Client: What is the target, and where is its binding site?

Consultant: It is an outer membrane protein from Enterobacteriaceae, or possibly one domain of it. The site combines a loop near the start of the chain with one face of a helix.

Client: The target sequence is: MKTVNTLAIAAVEVQSTPAGQHKVGTISASAGTNLGSLEDQLAQKADEMGATSYRITSVTGPNTLHGTAVIYK

My starting nanobody is: QVQLQESGGGLVQPGGSLRLSCAASGDIFNFKAHGWYRQSPGKQRELVATIYRYGSTNHVYSVKGRFTISRENAKNAWYLQMNSLKPEDTGVYYCHALDELNEYSWGQGTQVTVSS

Structure prediction before any mutation:
């Protein structure tokens, strides 16, 4: 796992493409039936990638939640 | 804005341990993330560890296996247990929180010095 040496703060979830930022990738995660666990996993992956923000683009289920998000910098 | 106060820093020999505490002025149950950052002289702050709303944690590679973040919602506090300290861990450690309004709060910092 690659760590970022520059200043980073916890990425924020946004509902649309944030002003002044650009898409730098996509991430995905799976969780059981708990949406909060899925949200934590996506936030963690965004932070690991050094993203400033992320936007959740899909959540599918019902038995095992799968989520995708676009990450921005 | 919640106000944050760090404590627990100090001088410690290599291989030693310290436990940092961050006390918040308000209820931290609904915050999105709580974390610790550090800053060495002449460098920008770097992430050390984060704990998220539902309990997941993230630690930067250089501290994995040595540092552990934890949280006590009933006490409005979170902690960084630092074991096997090395001289390169020296710096000012800041606690940090991201609230429900996507606003960041930072503490004033506590000095950690690792030297013989």
């Amino acid at each position: 796992m690659k760590t970022v040496n520059t200043l980073a703060i916890a990425a924020v979830e946004v509902q649309s493409t944030p002003a002044g930022q650009h898409k730098v990738g996509t991430i995905s995660a799976s969780a059981g039936t708990n949406l909060g666990s899925l949200e934590d996993q996506l936030a963690q992956k965004a932070d690991e990638m050094g993203a400033t923000s992320y936007r959740i683009t899909s959540v599918t289920g019902p038995n095992t939640l799968h989520g995708t998000a676009v990450i921005y910098k | 804005q919640v106000q944050l106060q760090e404590s627990g820093g100090g001088l410690v020999q290599p291989g030693g341990s310290l436990r940092l505490s961050c006390a918040a002025s308000g209820d931290i149950f609904n915050f999105k993330a709580h974390g610790w950052y550090r800053q060495s002289p002449g460098k920008q702050r770097e992430l050390v560890a984060t704990i998220y709303r539902y309990g997941s944690t993230n630690h930067v590679y250089s501290v994995k296996g040595r540092f552990t973040i934890s949280r006590e919602n009933a006490k409005n506090a979170w902690y960084l247990q630092m074991n096997s300290l090395k001289p390169e861990d020296t710096g000012v450690y800041y606690c940090h929180a991201l609230d429900e309004l996507n606003e960041y709060s930072w503490g004033q910092g506590t000095q950690v010095t690792v030297s013989s």

How does it sit?

Consultant: Every structure and binding change here comes from a computer prediction, not a measurement. Numbering runs sequentially along each chain, without an antibody scheme. The binder's CDR2 lies against the target helix from G36 to D47, while CDR3 and part of the framework meet the target loop from L7 to V12. This design is our first baseline.

Client: Were the binder to carry L98E, how would it fare?

Consultant: Worse than the baseline, by prediction. In CDR3, L98 rests against the target's V12, and with glutamate the variant has no reliable placement. A charged group probably makes a poor neighbor for nonpolar valine.

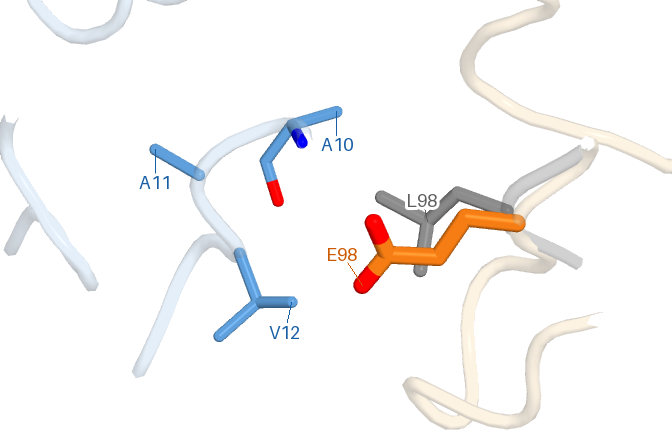
L98E is overlaid on the baseline pose near target A10, A11 and V12, with the old side chain gray, the new one orange and target residues blue. In every panel, a dashed line is a polar contact in that particular model; the text follows the consensus of the predictions, so the two can differ.

Client: What consequence does Y54D+N58V+L98F+N102F have for binding?

Consultant: Predicted binding weakens, and the pose becomes uncertain. In the baseline, the binder's Y54 meets target G36 and D40, N58 meets Q44, and L98 and N102 flank V12. Aspartate beside D40 could cause repulsion, but the edits cannot be judged separately.

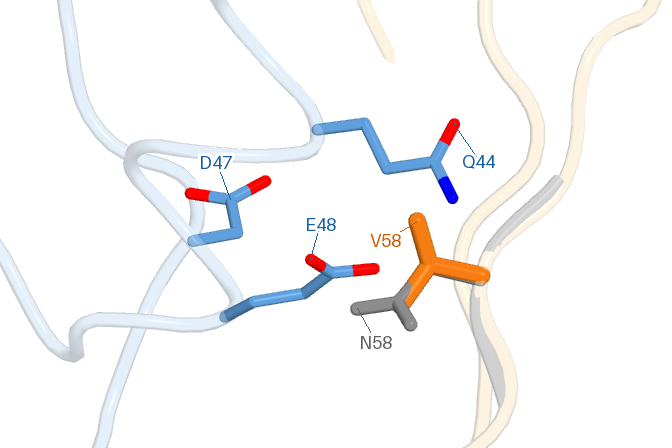
N58V is overlaid on the baseline pose near target Q44, D47 and E48.

Client: Does Y52L+Y54E make the binder stickier?

Consultant: No, it is predicted to be less sticky, with no dependable pose. The binder's Y52 lies across target D40, A43, Q44 and D47, hydrogen bonding to D47. Leucine cannot make that bond, and glutamate at 54 brings negative charge toward an acidic helix. Either could hurt.

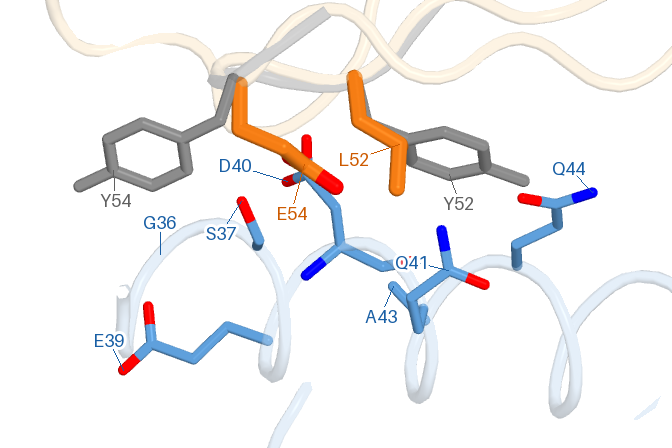
Y52L+Y54E is overlaid on the baseline pose near target G36, D40, A43 and Q44.

Client: How would G55T+L98R fare?

Consultant: Worse in the prediction, which cannot settle on a placement. The backbone of binder G55 hydrogen bonds to target D40, and threonine may strain that turn. Arginine also puts a charge where leucine meets target V12.

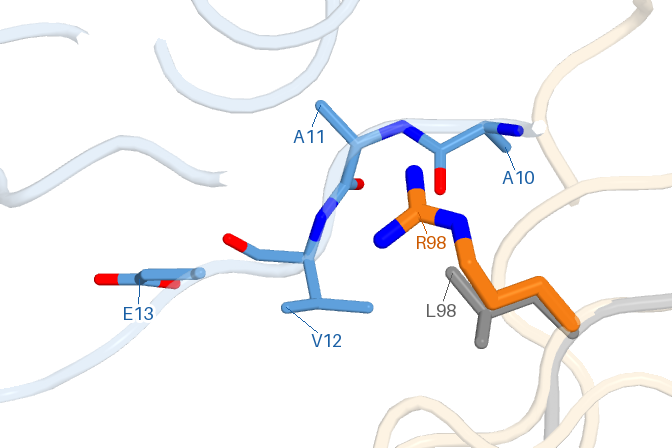
L98R is overlaid on the baseline pose near target A10 through E13.

Client: What does Y52H+R53L+L98I+Y104F do to binding?

Consultant: It is expected to weaken it, leaving the pose unresolved. Besides changing binder Y52 and L98, it replaces R53, which grazes target D40, and Y104, which lies along I9, A10 and V12 and bonds to the A10 backbone. Even modest changes of shape may add up across both patches.

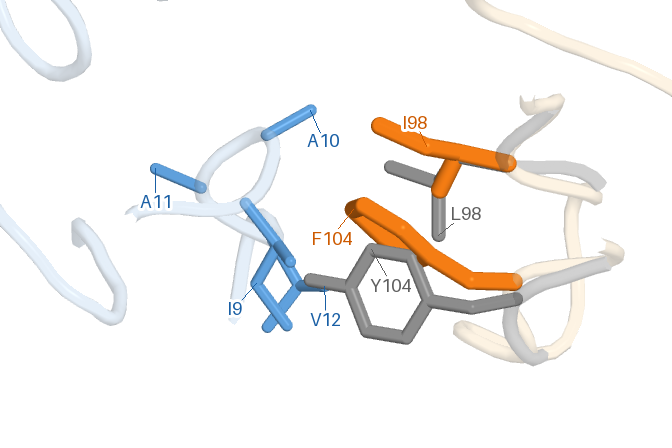
Y104F and L98I are overlaid on the baseline pose near target I9 through V12.

Client: Is the binder stickier with Y52F+Y54L?

Consultant: No, less sticky by prediction, and without a trustworthy pose. Phenylalanine keeps the ring at 52 but lacks the hydroxyl to bond with target D47. Leucine removes the ring beside target G36 and D40. Either loss could be responsible.

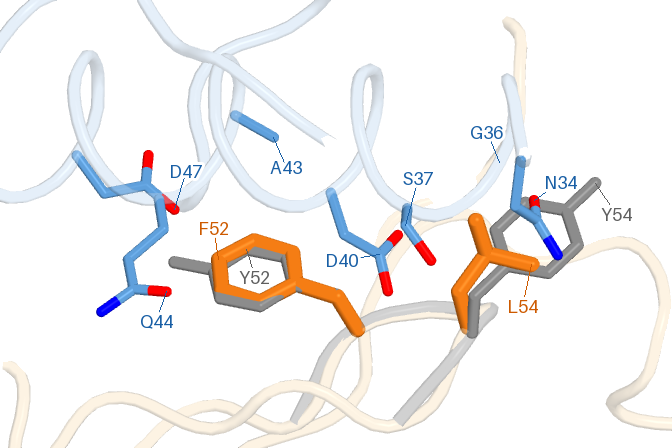
Y52F+Y54L is overlaid on the baseline pose near target G36, D40, Q44 and D47.

Client: Were it to carry H34L, how would it compare?

Consultant: It is predicted to do far better, and becomes the baseline. Neither histidine nor leucine at this CDR1 position keeps steady contact with the target, and binder Y104 even loses its packing against target A10. The contacts do not explain the gain. Leucine may support the nanobody's own fold or binding loops.

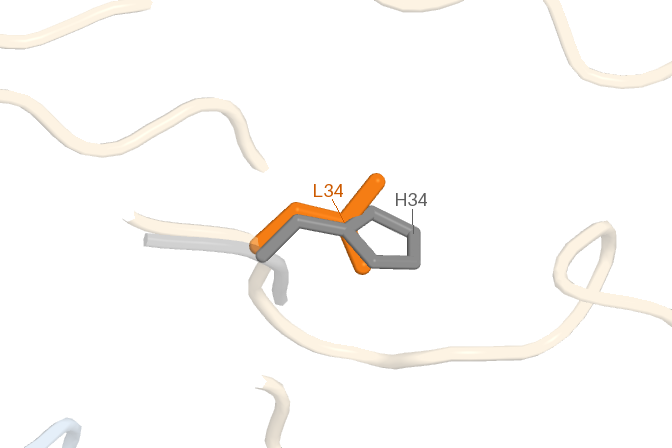
H34L is shown, with no target residue close enough to be drawn.

Client: What consequence does A33N+S56L have?

Consultant: Predicted binding strengthens, and both edits carry forward. Binder A33 only brushes target A10, whereas N33 sits against it and hydrogen bonds to D47, linking loop and helix. L56 gives up serine's side-chain bond to target D40, but keeps the backbone bond and extends its packing to Q41 and Q44.

Binder Y104 gains contact with A10 and V12, while Y37 and N58 lose packing against A8 and Q44, respectively. Broader coverage plausibly helps, though neither edit can claim the credit alone.

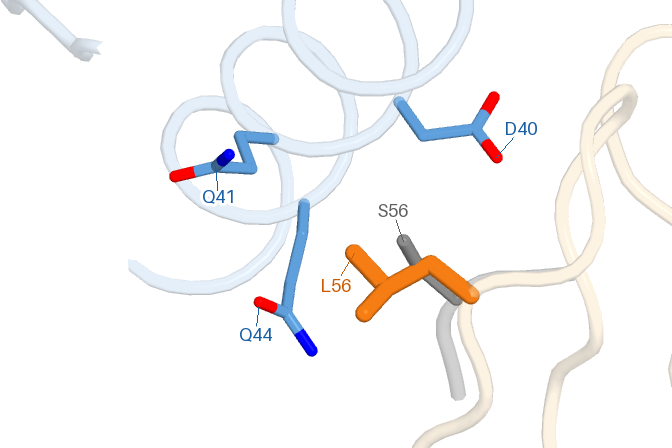
S56L is shown beside target D40, Q41 and Q44.

Client: Does N33V+L56I make it stickier?

Consultant: No, the prediction is less sticky. V33 still meets target A10 but cannot bond to D47. I56 covers the same helix residues as leucine, yet the backbone bonds from binder positions 55 and 56 to D40 disappear, perhaps because isoleucine branches close to the backbone. Binder Y104 also loses packing against A10. New contact between binder N58 and target Q44 apparently does not compensate.

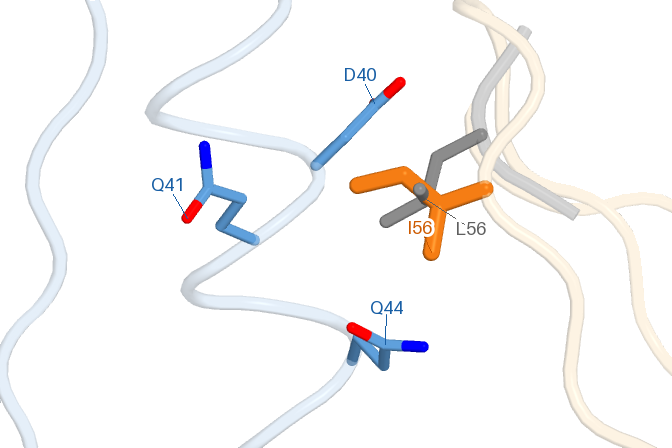
L56I is shown beside target D40, Q41 and Q44.

Client: How would K32H+Y52L fare against the baseline?

Consultant: Far worse, as predicted. Binder K32 grazes target E13, while histidine makes no steady contact. L52 still touches target D40 and Q44, but loses A43 and the bond to D47, although binder Y37 regains packing against A8. Losing tyrosine is the likelier cause, but it is not isolated.

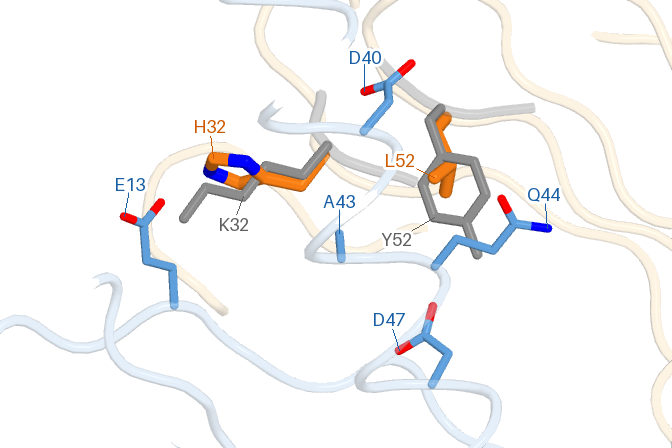
K32H+Y52L is shown with target E13, D40, A43, Q44 and D47.

Client: What effect does K32R+Y54F+T57K+E103R have?

Consultant: Binding is predicted to strengthen, so this becomes the baseline. R32 turns a glancing contact with target E13 into a salt bridge. F54 keeps tyrosine's contacts with G36 and D40, suggesting the hydroxyl is dispensable. K57, like threonine, just brushes Q44, and position 103 has no steady contact either way. Binder N58 gains a hydrogen bond to Q44. The salt bridge and added positive charge may suit this acidic site, but the gain belongs to the set.

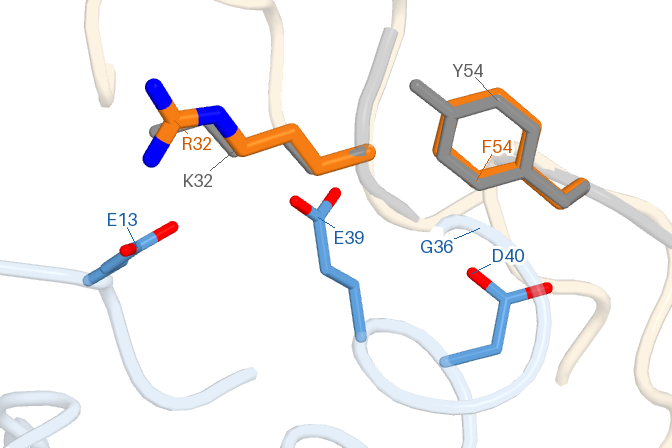
Y54F and K32R are shown with target E13, G36, E39 and D40.

Client: Is Y52D+N102Y any stickier?

Consultant: No, it is predicted to be far less sticky, with no reliable placement. Aspartate replaces the binder's ring with negative charge near target D40 and D47, probably inviting repulsion. Tyrosine may also disturb the fit of binder N102, which now touches V12 and bonds to the E13 backbone.

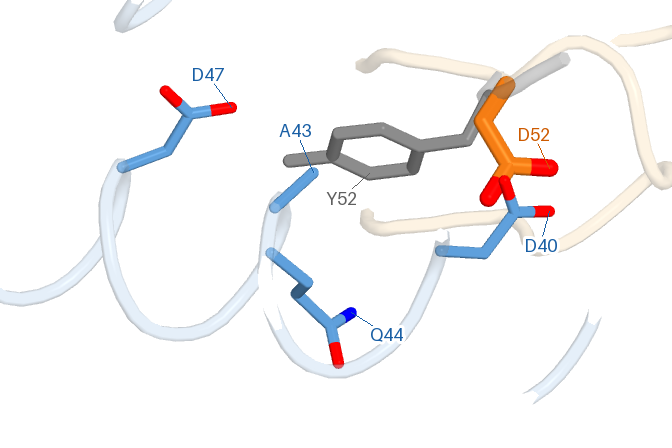
Y52D is overlaid on the baseline pose near target D40, A43, Q44 and D47.

Client: Were the binder to carry Y52R+F54Y+L56R+K57T, how would it do?

Consultant: Far worse in the prediction, and its pose is uncertain. Positions 54 and 57 return to their starting residues, while arginines replace Y52 and L56, both of which lie against the target helix around D40 and Q44. Positive charge apparently cannot substitute for that fit.

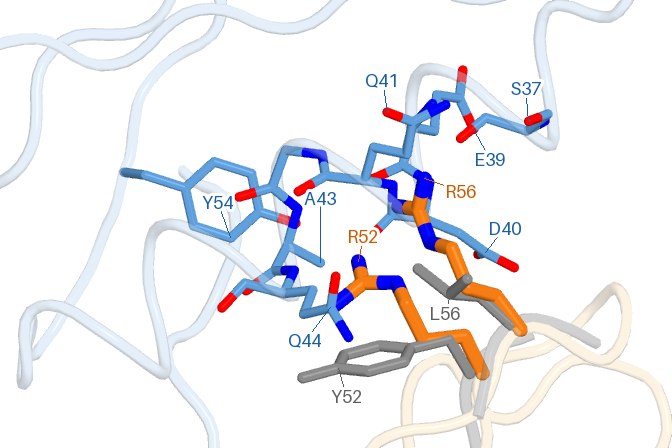
L56R and Y52R are overlaid on the baseline pose near target D40, Q41, A43 and Q44.

Client: What consequence does L98A have?

Consultant: Predicted binding becomes much weaker. Binder L98 now fits against target A10 and V12, and alanine holds steady contact with neither. Binder N102 loses its bond to the E13 backbone, Y104 its packing against A10, and N58 its bond to Q44, though R32 presses closer to E13. Leucine's bulk seems to brace the surrounding interface.

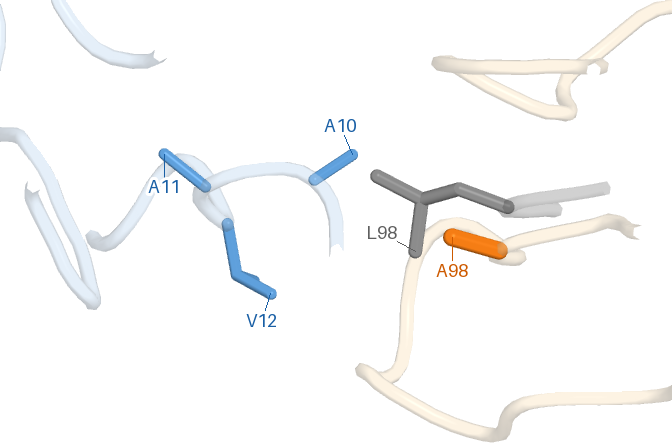
L98A is shown near target A10, A11 and V12.

Client: Does Y52M+G55S+N58G+N102L make it stickier?

Consultant: No, far less sticky by prediction, with no convincing pose. The new side chains cannot reproduce the bonds from binder Y52 to target D47 or from N58 to Q44. The edits also alter G55 beside target D40 and N102 beside V12 and E13, so no single cause stands out.

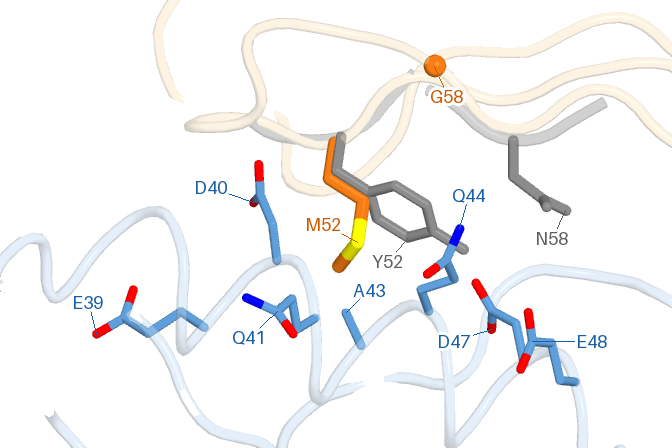
Y52M and N58G are overlaid on the baseline pose near target D40, Q44, D47 and E48.

Client: How would G55S+K57P+L98V+N102R compare?

Consultant: It is expected to fare far worse, and cannot be placed with confidence. Binder K57 hardly touches target Q44, but proline there and serine at 55 could reshape the turn holding D40. In CDR3, valine shortens the reach toward A10 and V12, and arginine may crowd the target loop.

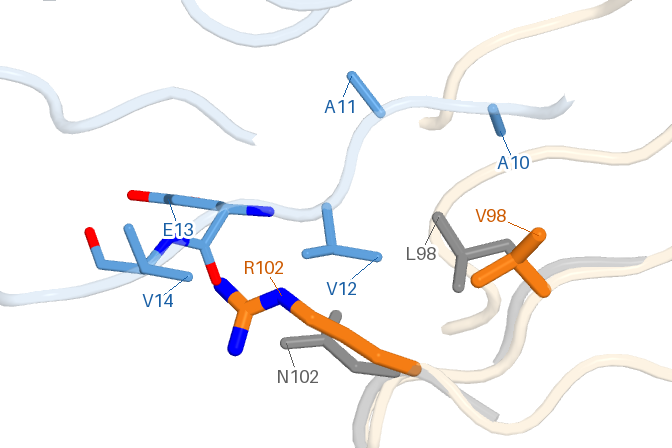
N102R and L98V are overlaid on the baseline pose near target A10 through V14.

Client: What does Y104D do to binding?

Consultant: It weakens it, according to the prediction. Binder Y104 lies against target I9 and A10 and bonds to the A10 backbone, whereas aspartate only skims I9. Binder L98 also loses A10, and N58 its bond to Q44. A short, charged side chain seems ill suited to this nonpolar stretch.

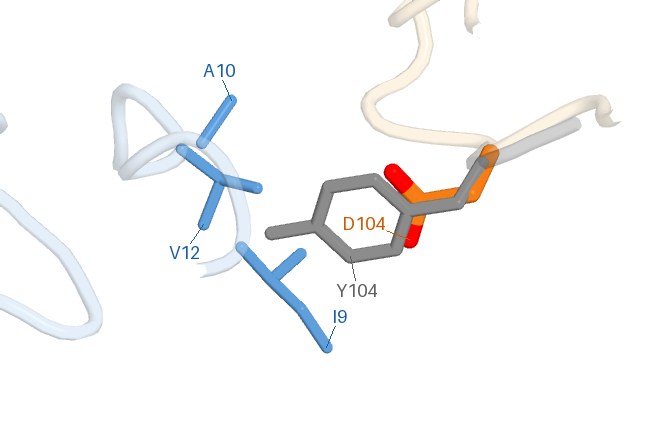
Y104D is shown near target I9, A10 and V12.

Client: Does N58T make the binder stickier?

Consultant: No, it is predicted to be about equally sticky, and the baseline keeps N58. Threonine still rests against target Q44 but drops the hydrogen bond, so that bond probably contributes little.

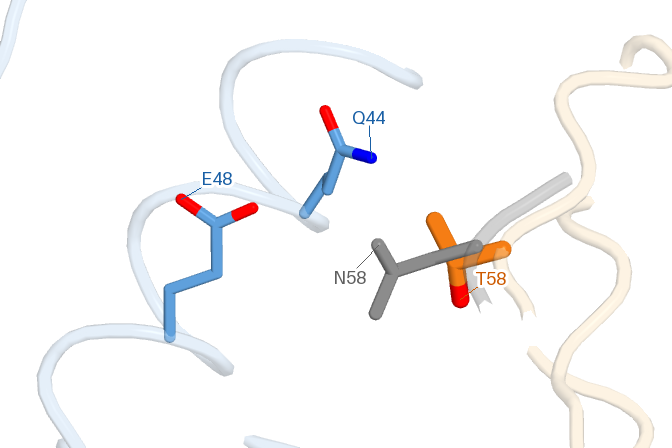
N58T is shown near target Q44 and E48.

Client: Which design comes out best overall?

Consultant: The one carrying K32R+A33N+H34L+Y54F+S56L+T57K+E103R. It is predicted to bind far better than the starting nanobody, with a confidently modelled interface.

Its sequence is: QVQLQESGGGLVQPGGSLRLSCAASGDIFNFRNLGWYRQSPGKQRELVATIYRFGLKNHVYSVKGRFTISRENAKNAWYLQMNSLKPEDTGVYYCHALDELNRYSWGQGTQVTVSS

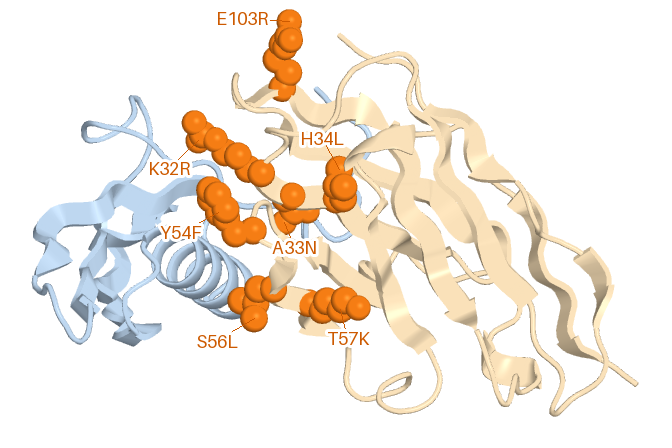
The final complex is shown with the target pale blue, the binder pale orange and side chains that differ from the start as orange spheres.

Client: So what does this target want from a binder?

Consultant: The predictions favor holding both loop and helix. Against the target's nonpolar I9, A10 and V12, they favor leucine at binder position 98 and tyrosine at 104, the clearest preferences among the contacting residues. Binder Y37 and N102 add bonds to the loop's backbone, and R32 pairs with target E13.

Along the helix, they favor binder Y52 and N33 bonding to target D47, an aromatic ring at 54, glycine at 55 and leucine at 56, with the CDR2 backbone holding D40. Those preferences rest on combined edits, though every variant replacing Y52 fares worse. Position 58 accepts asparagine or threonine, and leucine at 34 helps greatly without steady target contact.

The predictions argue against shrinking or charging binder positions 98 and 104. More tentatively, avoid acidic side chains facing target D40 and D47, and edits that distort the CDR2 turn.